Q: The methionine that opens the target's chain is itself part of the binding site. The target is a DUF982 domain-containing protein from Mesorhizobium alhagi: MATLEDRPFDQGVCVHGLRAGDVCNISSAREAAEWLVYEWPAETKNSDKARDARQACLAALEGAGETEDARLAFRAAAKEAGIFIGDVDRVPARDMKRKR

The starting design is an 84-residue minibinder: SFEELEKAVEELMRRIEAGEDVTSDDLIRAVERWLRRHGKGGISEEEVKKIYSIAMFLALKYPLQFDYRDIRSRLEKILRRYRQ

The predicted pose of the binder on its target:
């Protein structure tokens, strides 16, 4: 059984959380996989897109698939589930300051 | 060794593929058996990470058989007694 290693996404996928108003930036294959198995809406968790996302995330974590394929599959499944908000560029913490 | 737990997990997978009724309880029992045989002096953080990785792997691959929320909750309680 292969060891699972986290794979950072080049671009985050922002989704709604379980509580109203909660948002989460999903920024790695491990985070996406956990969301798919722990936080997924019951109505779509058995859909073809949710299955494809689980398979793509697992392949990326095993080193057998591309990380961008996992991101895109997760993004598509999130859109189907109605939880997709948008894409998020990664921003280093020291660059989070903003001028008006 | 940890390979012993991995072999037990592979057997659960073979049973699923053969159409047998395998559930989260079966995984929990396999982990508990392994801990009783190998965890007396405590288990490493690496071993803890591997156990959670197995749980996530099975829930990703066999979502109808394994409930990750339930498994995660039960593992947290069980593993607390073996962590140093």
């Amino acid at each position: 059984m292969a060891t699972l290693e986290d794979r950072p996404f080049d671009q985050g996928v922002c989704v709604h959380g379980l509580r109203a108003g909660d948002v989460c930036n999903i920024s790695s294959a491990r985070e996406a996989a956990e969301w798919l198995v722990y936080e997924w809406p019951a109505e779509t968790k058995n859909s073809d897109k949710a299955r494809d996302a689980r398979q793509a995330c697992l392949a990326a974590l095993e080193g057998a698939g591309e990380t961008e394929d996992a991101r895109l599959a997760f993004r598509a499944a999130a859109k189907e589930a109605g939880i997709f908000i948008g894409d998020v560029d990664r921003v280093p913490a020291r660059d989070m300051k903003r001028k008006r | 060794s940890f390979e012993e737990l991995e072999k037990a997990v592979e057997e659960l997978m073979r049973r699923i593929e053969a159409g047998e009724d395998v559930t989260s309880d079966d995984l929990i029992r396999a982990v508990e058996r392994w801990l009783r045989r190998h965890g007396k002096g405590g288990i490493s953080e690496e071993e803890v990470k591997k156990i959670y990785s197995i749980a996530m792997f099975l829930a990703l691959k066999y979502p109808l058989q394994f409930d990750y929320r339930d498994i995660r909750s039960r593992l947290e309680k069980i593993l607390r007694r073996y962590r140093q």

How do they meet?

A: Every structure here is computed, and each verdict on binding comes from rating a predicted interface, with nothing measured. The binder's third helix lies across target Met1, Leu4, Ala33, Glu34, Val37, Arg54 and Leu58, while its fourth meets target Val37 and Tyr38.

Q: What happens with phenylalanine in place of Leu60, on the binder's third helix?

A: The design is a far poorer predicted binder. Leucine nestles among target Ala33, Val37, Arg54 and Leu58, whereas with phenylalanine the model finds no reliable placement. The ring is probably too bulky.

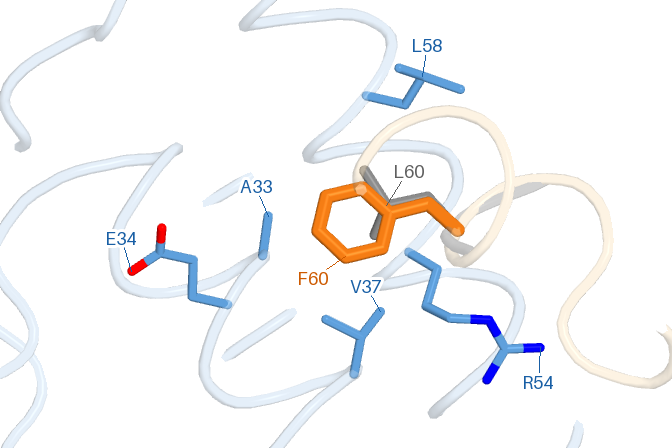
Phenylalanine (orange) in place of Leu60 (gray), with target Ala33, Val37, Arg54 and Leu58 (blue). Each close-up shows one of several predicted models, with close polar atoms joined by dashes; a bond that most other predictions lack is treated as absent in the text.

Q: And arginine in place of Phe57, on the same helix?

A: Binding becomes more likely, by the model, and this is now the best design so far. Arginine keeps the ring's contacts with target Met1 and Leu58, adding a salt bridge to target Glu62 and a hydrogen bond to the target's Ala2 backbone. Its long stem and charged tip seem to suit a greasy patch with a polar rim.

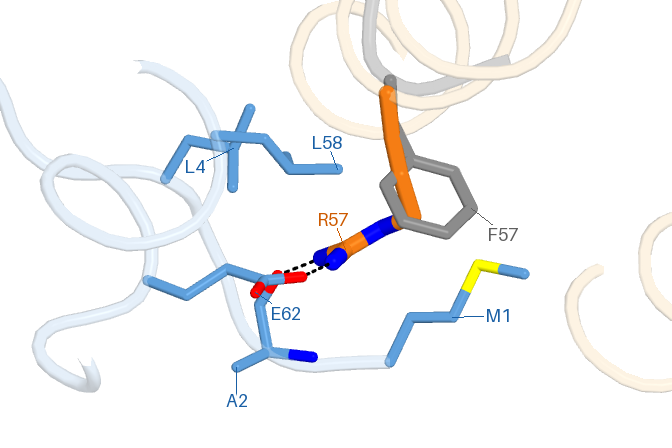
Arginine in place of Phe57, with target Met1, Ala2, Leu58 and Glu62.

Q: What about tryptophan in place of Ser53, a turn earlier?

A: That gives a poorer predicted binder. Tryptophan reaches target Leu58 and Leu61 but gives up serine's hydrogen bond to the target's Leu4 backbone. Binder Glu6 and Val9 also lose target Met1, suggesting that the ring displaces the target's opening segment.

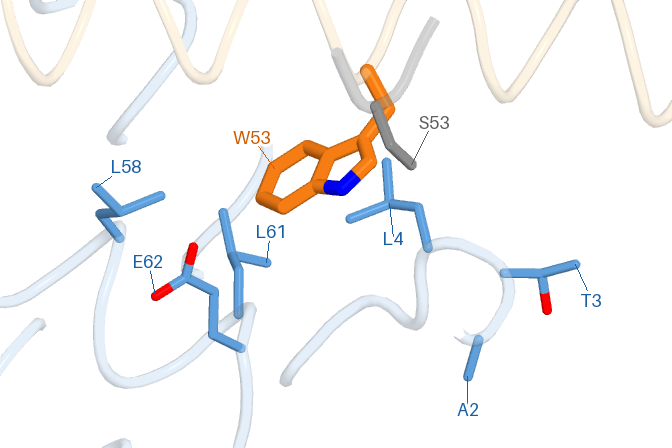
Tryptophan in place of Ser53, with target Leu4, Leu58 and Leu61.

Q: Tyrosine in place of the new Arg57?

A: This design is less likely to bind, by the model. Tyrosine covers much the same surface, but the bonds to target Glu62 and Ala2 vanish, which may explain the drop.

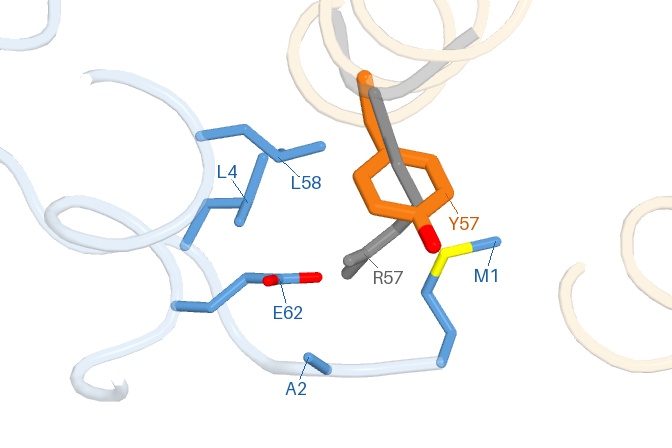
Tyrosine in place of Arg57, with target Met1, Ala2 and Glu62.

Q: How does tyrosine in place of neighbouring Met56 fare?

A: It makes a much poorer predicted binder. Methionine fits against target Leu4, Ala33 and Glu34, perhaps too closely for a rigid ring, and the edited binder has no dependable position.

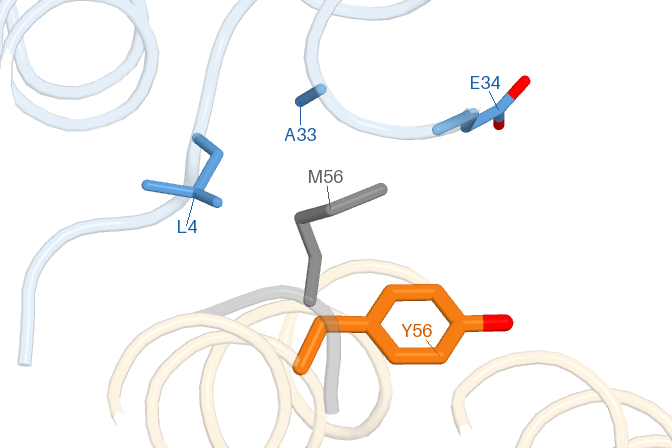
Tyrosine in place of Met56, with target Leu4, Ala33 and Glu34.

Q: And valine in place of Ala59, also on the third helix?

A: By the model, binding is far less likely. Alanine rests against target Val37, and with valine the docking becomes uncertain. There may be no room for a branch.

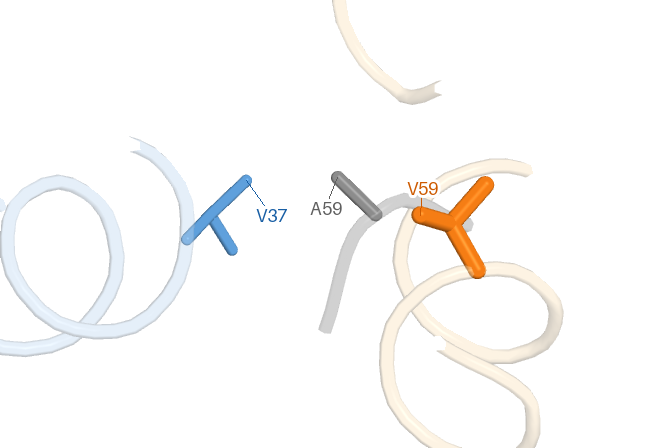
Valine in place of Ala59, with target Val37.

Q: What does isoleucine in place of Leu60 do?

A: The result is a far poorer predicted binder, with no convincing arrangement to replace leucine's fit among target Ala33, Val37, Arg54 and Leu58. The two side chains are equal in size, so shape apparently matters too.

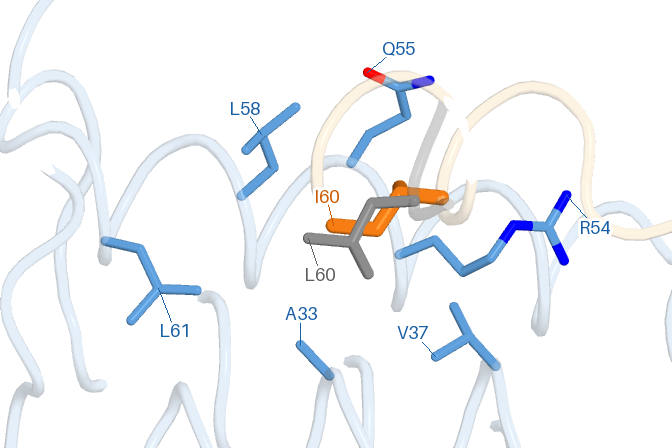
Isoleucine in place of Leu60, with target Ala33, Val37, Arg54 and Leu58.

Q: Suppose tyrosine in place of Met56 comes with asparagine in place of Tyr68, on the fourth helix?

A: The design is much less likely to bind, by the model, and cannot be placed with confidence. It removes the ring lying against target Val37 and Tyr38, but the edit at 56 is already damaging alone, so asparagine's effect is unknown.

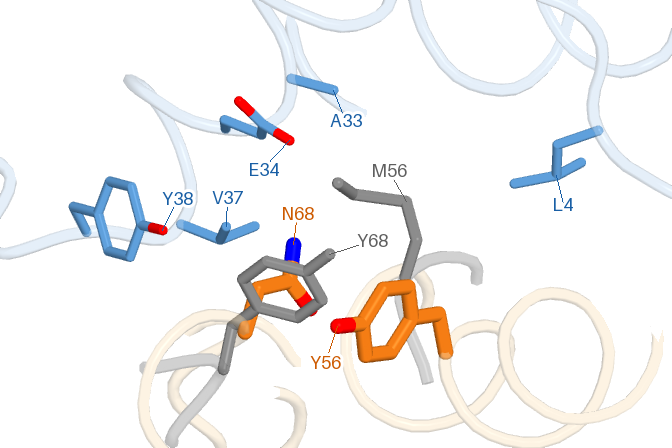
Tyrosine in place of Met56 and asparagine in place of Tyr68, with target Ala33, Glu34, Val37 and Tyr38.

Q: Leucine in place of Met56?

A: This is a better predicted binder and becomes the best design so far. Leucine keeps target Ala33 and Glu34 while letting go of target Leu4, so the contacts do not explain the gain. Possibly a less flexible side chain settles more easily.

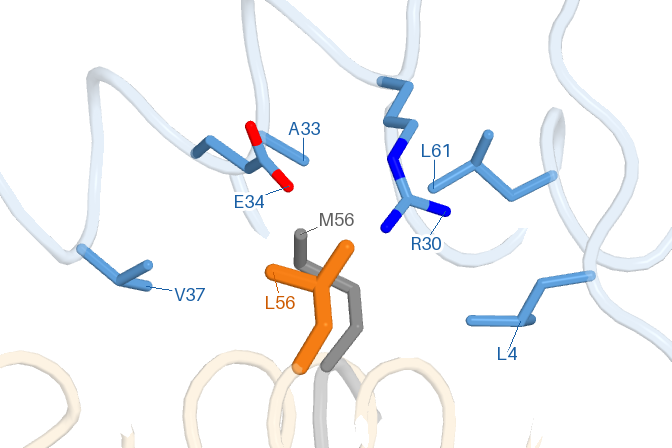
Leucine in place of Met56, with target Leu4, Ala33 and Glu34.

Q: What about tryptophan in place of Arg69, on the fourth helix?

A: The model rates binding less likely. Both residues lean on target Tyr38, but here only arginine hydrogen-bonds to its backbone, a plausible reason for the difference.

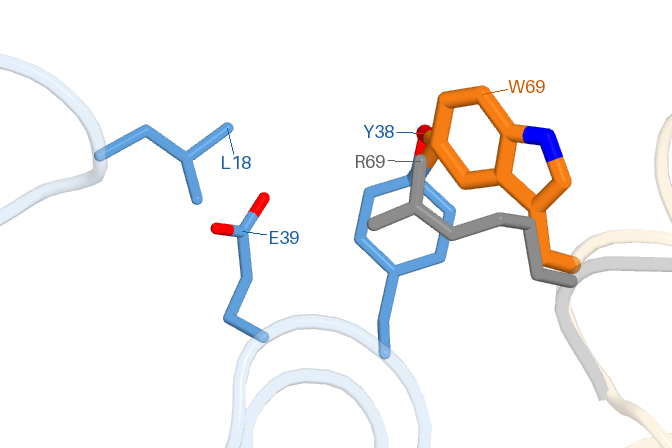
Tryptophan in place of Arg69, with target Tyr38 and Glu39.

Q: And asparagine in place of Ile54, on the third helix, with glutamine in place of Pro63, in the following loop?

A: Together they make a poorer predicted binder. Binder position 54 only grazes target Met1 either way, while glutamine keeps proline's contact with target Arg54 and adds a hydrogen bond. The cost might lie in the binder's own fold, though neither edit is isolated.

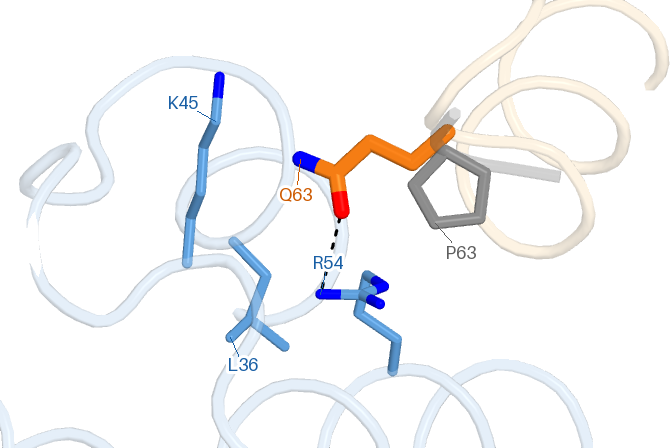
Glutamine in place of Pro63, with target Lys45 and Arg54.

Q: Arginine in place of Leu56?

A: That design is far less likely to bind, by the model. Leucine's seat against target Ala33 and Glu34 gives way to an uncertain complex. Despite the nearby acid, this spot seems to prefer a modest nonpolar residue.

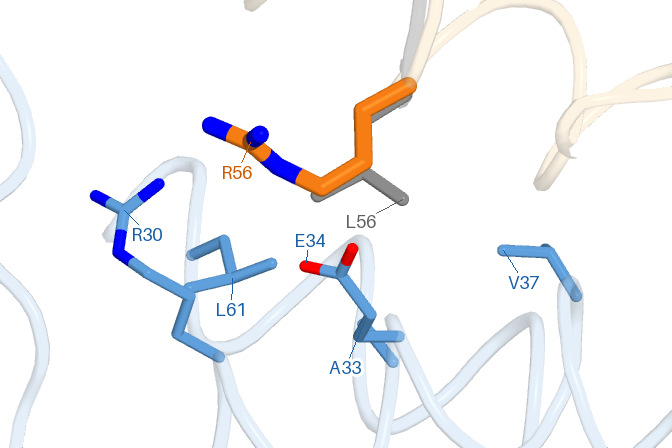
Arginine in place of Leu56, with target Arg30, Ala33 and Glu34.

Q: How about arginine in place of Glu10, on the first helix, with asparagine in place of Gln84, at the binder's tail?

A: Predicted binding is about the same, and neither edit is kept. Binder position 10 still just brushes target Met1, and the tail makes no lasting contact. A salt bridge appears between binder Arg69 and target Glu39, without evident benefit.

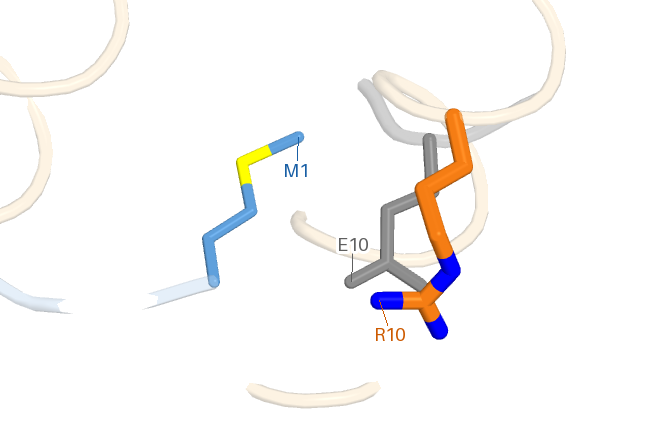
Arginine in place of Glu10, with target Met1.

Q: Lysine in place of Ala59, together with leucine in place of Tyr68?

A: The pair yields a much poorer predicted binder. Lysine still meets target Val37, but leucine loses that residue and holds only target Tyr38. Crowding at 59, lost coverage at 68, or both could be responsible.

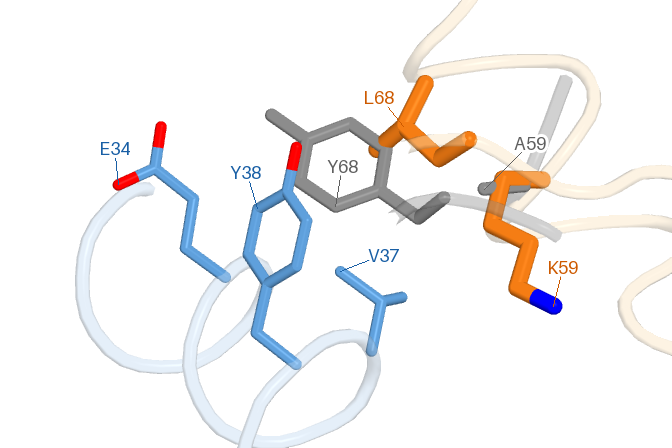
Lysine in place of Ala59 and leucine in place of Tyr68, with target Val37 and Tyr38.

Q: What of tryptophan in place of both Arg57 and Arg69?

A: Binding is far less likely, by the model. Trp57 hydrogen-bonds to target Glu62 but lacks the salt bridge and the bond to target Ala2, while Trp69 stays on target Tyr38. Losing both positive charges may matter, though the edits' shares are unclear.

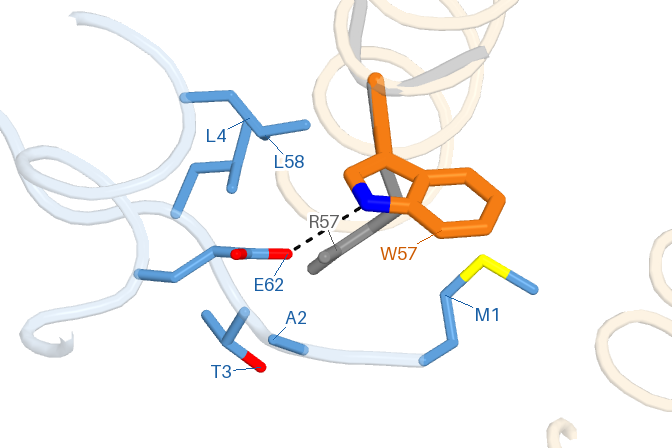
Tryptophan in place of Arg57, with target Met1, Ala2 and Glu62.

Q: Glutamine in place of Glu10?

A: The design is about as likely to bind, by the model, so glutamate stays. Either side chain merely skims target Met1, presumably leaving little to change.

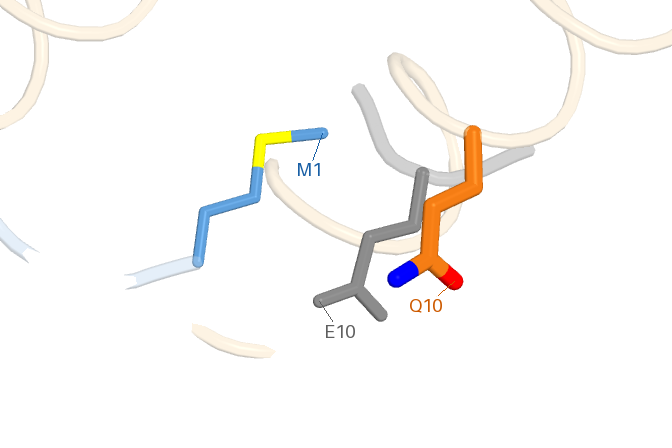
Glutamine in place of Glu10, with target Met1.

Q: And arginine in place of Glu10, with asparagine in place of Leu64, in the loop after the third helix?

A: This makes a better predicted binder, and both edits enter the best design so far. Leucine hardly reaches target Asn46, whereas asparagine hydrogen-bonds to it. Binder Arg10 remains at the fringe of target Met1. The new bond is a plausible contributor, but neither edit appears alone.

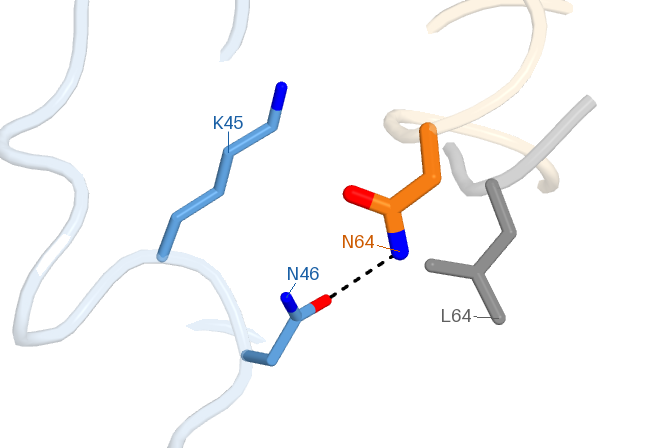
Asparagine in place of Leu64, with target Lys45 and Asn46.

Q: What about alanine in place of Gly39, in a binder loop, with serine in place of Ala59?

A: Predicted binding holds roughly level, and the edits are not carried forward. Binder position 39 has no stable contact with the target, and serine touches target Val37 as alanine does, apparently being small enough to fit.

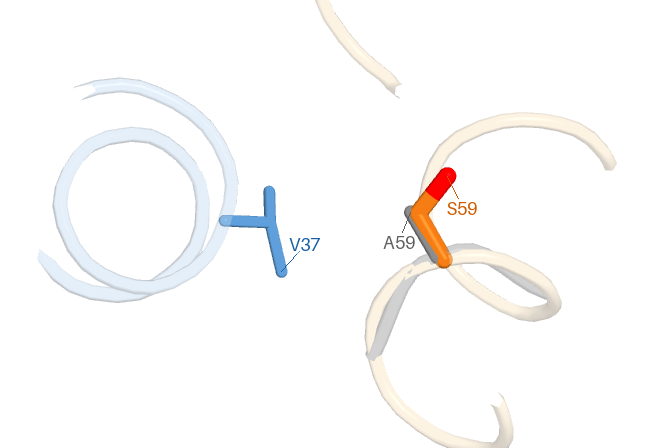
Serine in place of Ala59, with target Val37.

Q: Which design is best overall?

A: The one combining Arg10, Leu56, Arg57 and Asn64, a far better predicted binder than the start, with a confidently modelled interface: SFEELEKAVRELMRRIEAGEDVTSDDLIRAVERWLRRHGKGGISEEEVKKIYSIALRLALKYPNQFDYRDIRSRLEKILRRYRQ

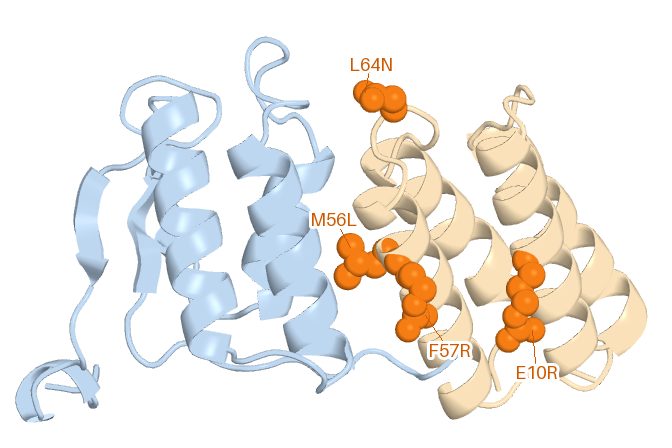
The final complex, with the target pale blue, the binder pale orange and side chains that differ from the start as orange spheres.

Q: What does this target want from a binder?

A: The predictions favor a closely fitted nonpolar centre around target Ala33, Val37 and Leu58, supplied by leucines at binder positions 56 and 60 and a small residue at 59. They disfavor tyrosine or arginine at 56, valine at 59, and phenylalanine or even isoleucine at 60.

Around that centre they favor polar partners. Binder Arg57 links target Glu62 to the target's Ala2 backbone, and binder Ser53 bonds to the target's Leu4 backbone. Binder Arg69 meets target Tyr38 and Glu39. The best design also pairs binder Asn64 with target Asn46 and lays binder Tyr68 across target Glu34, Val37 and Tyr38. At binder positions 53, 57 and 69, the predictions argue against trading these polar side chains for large aromatic rings.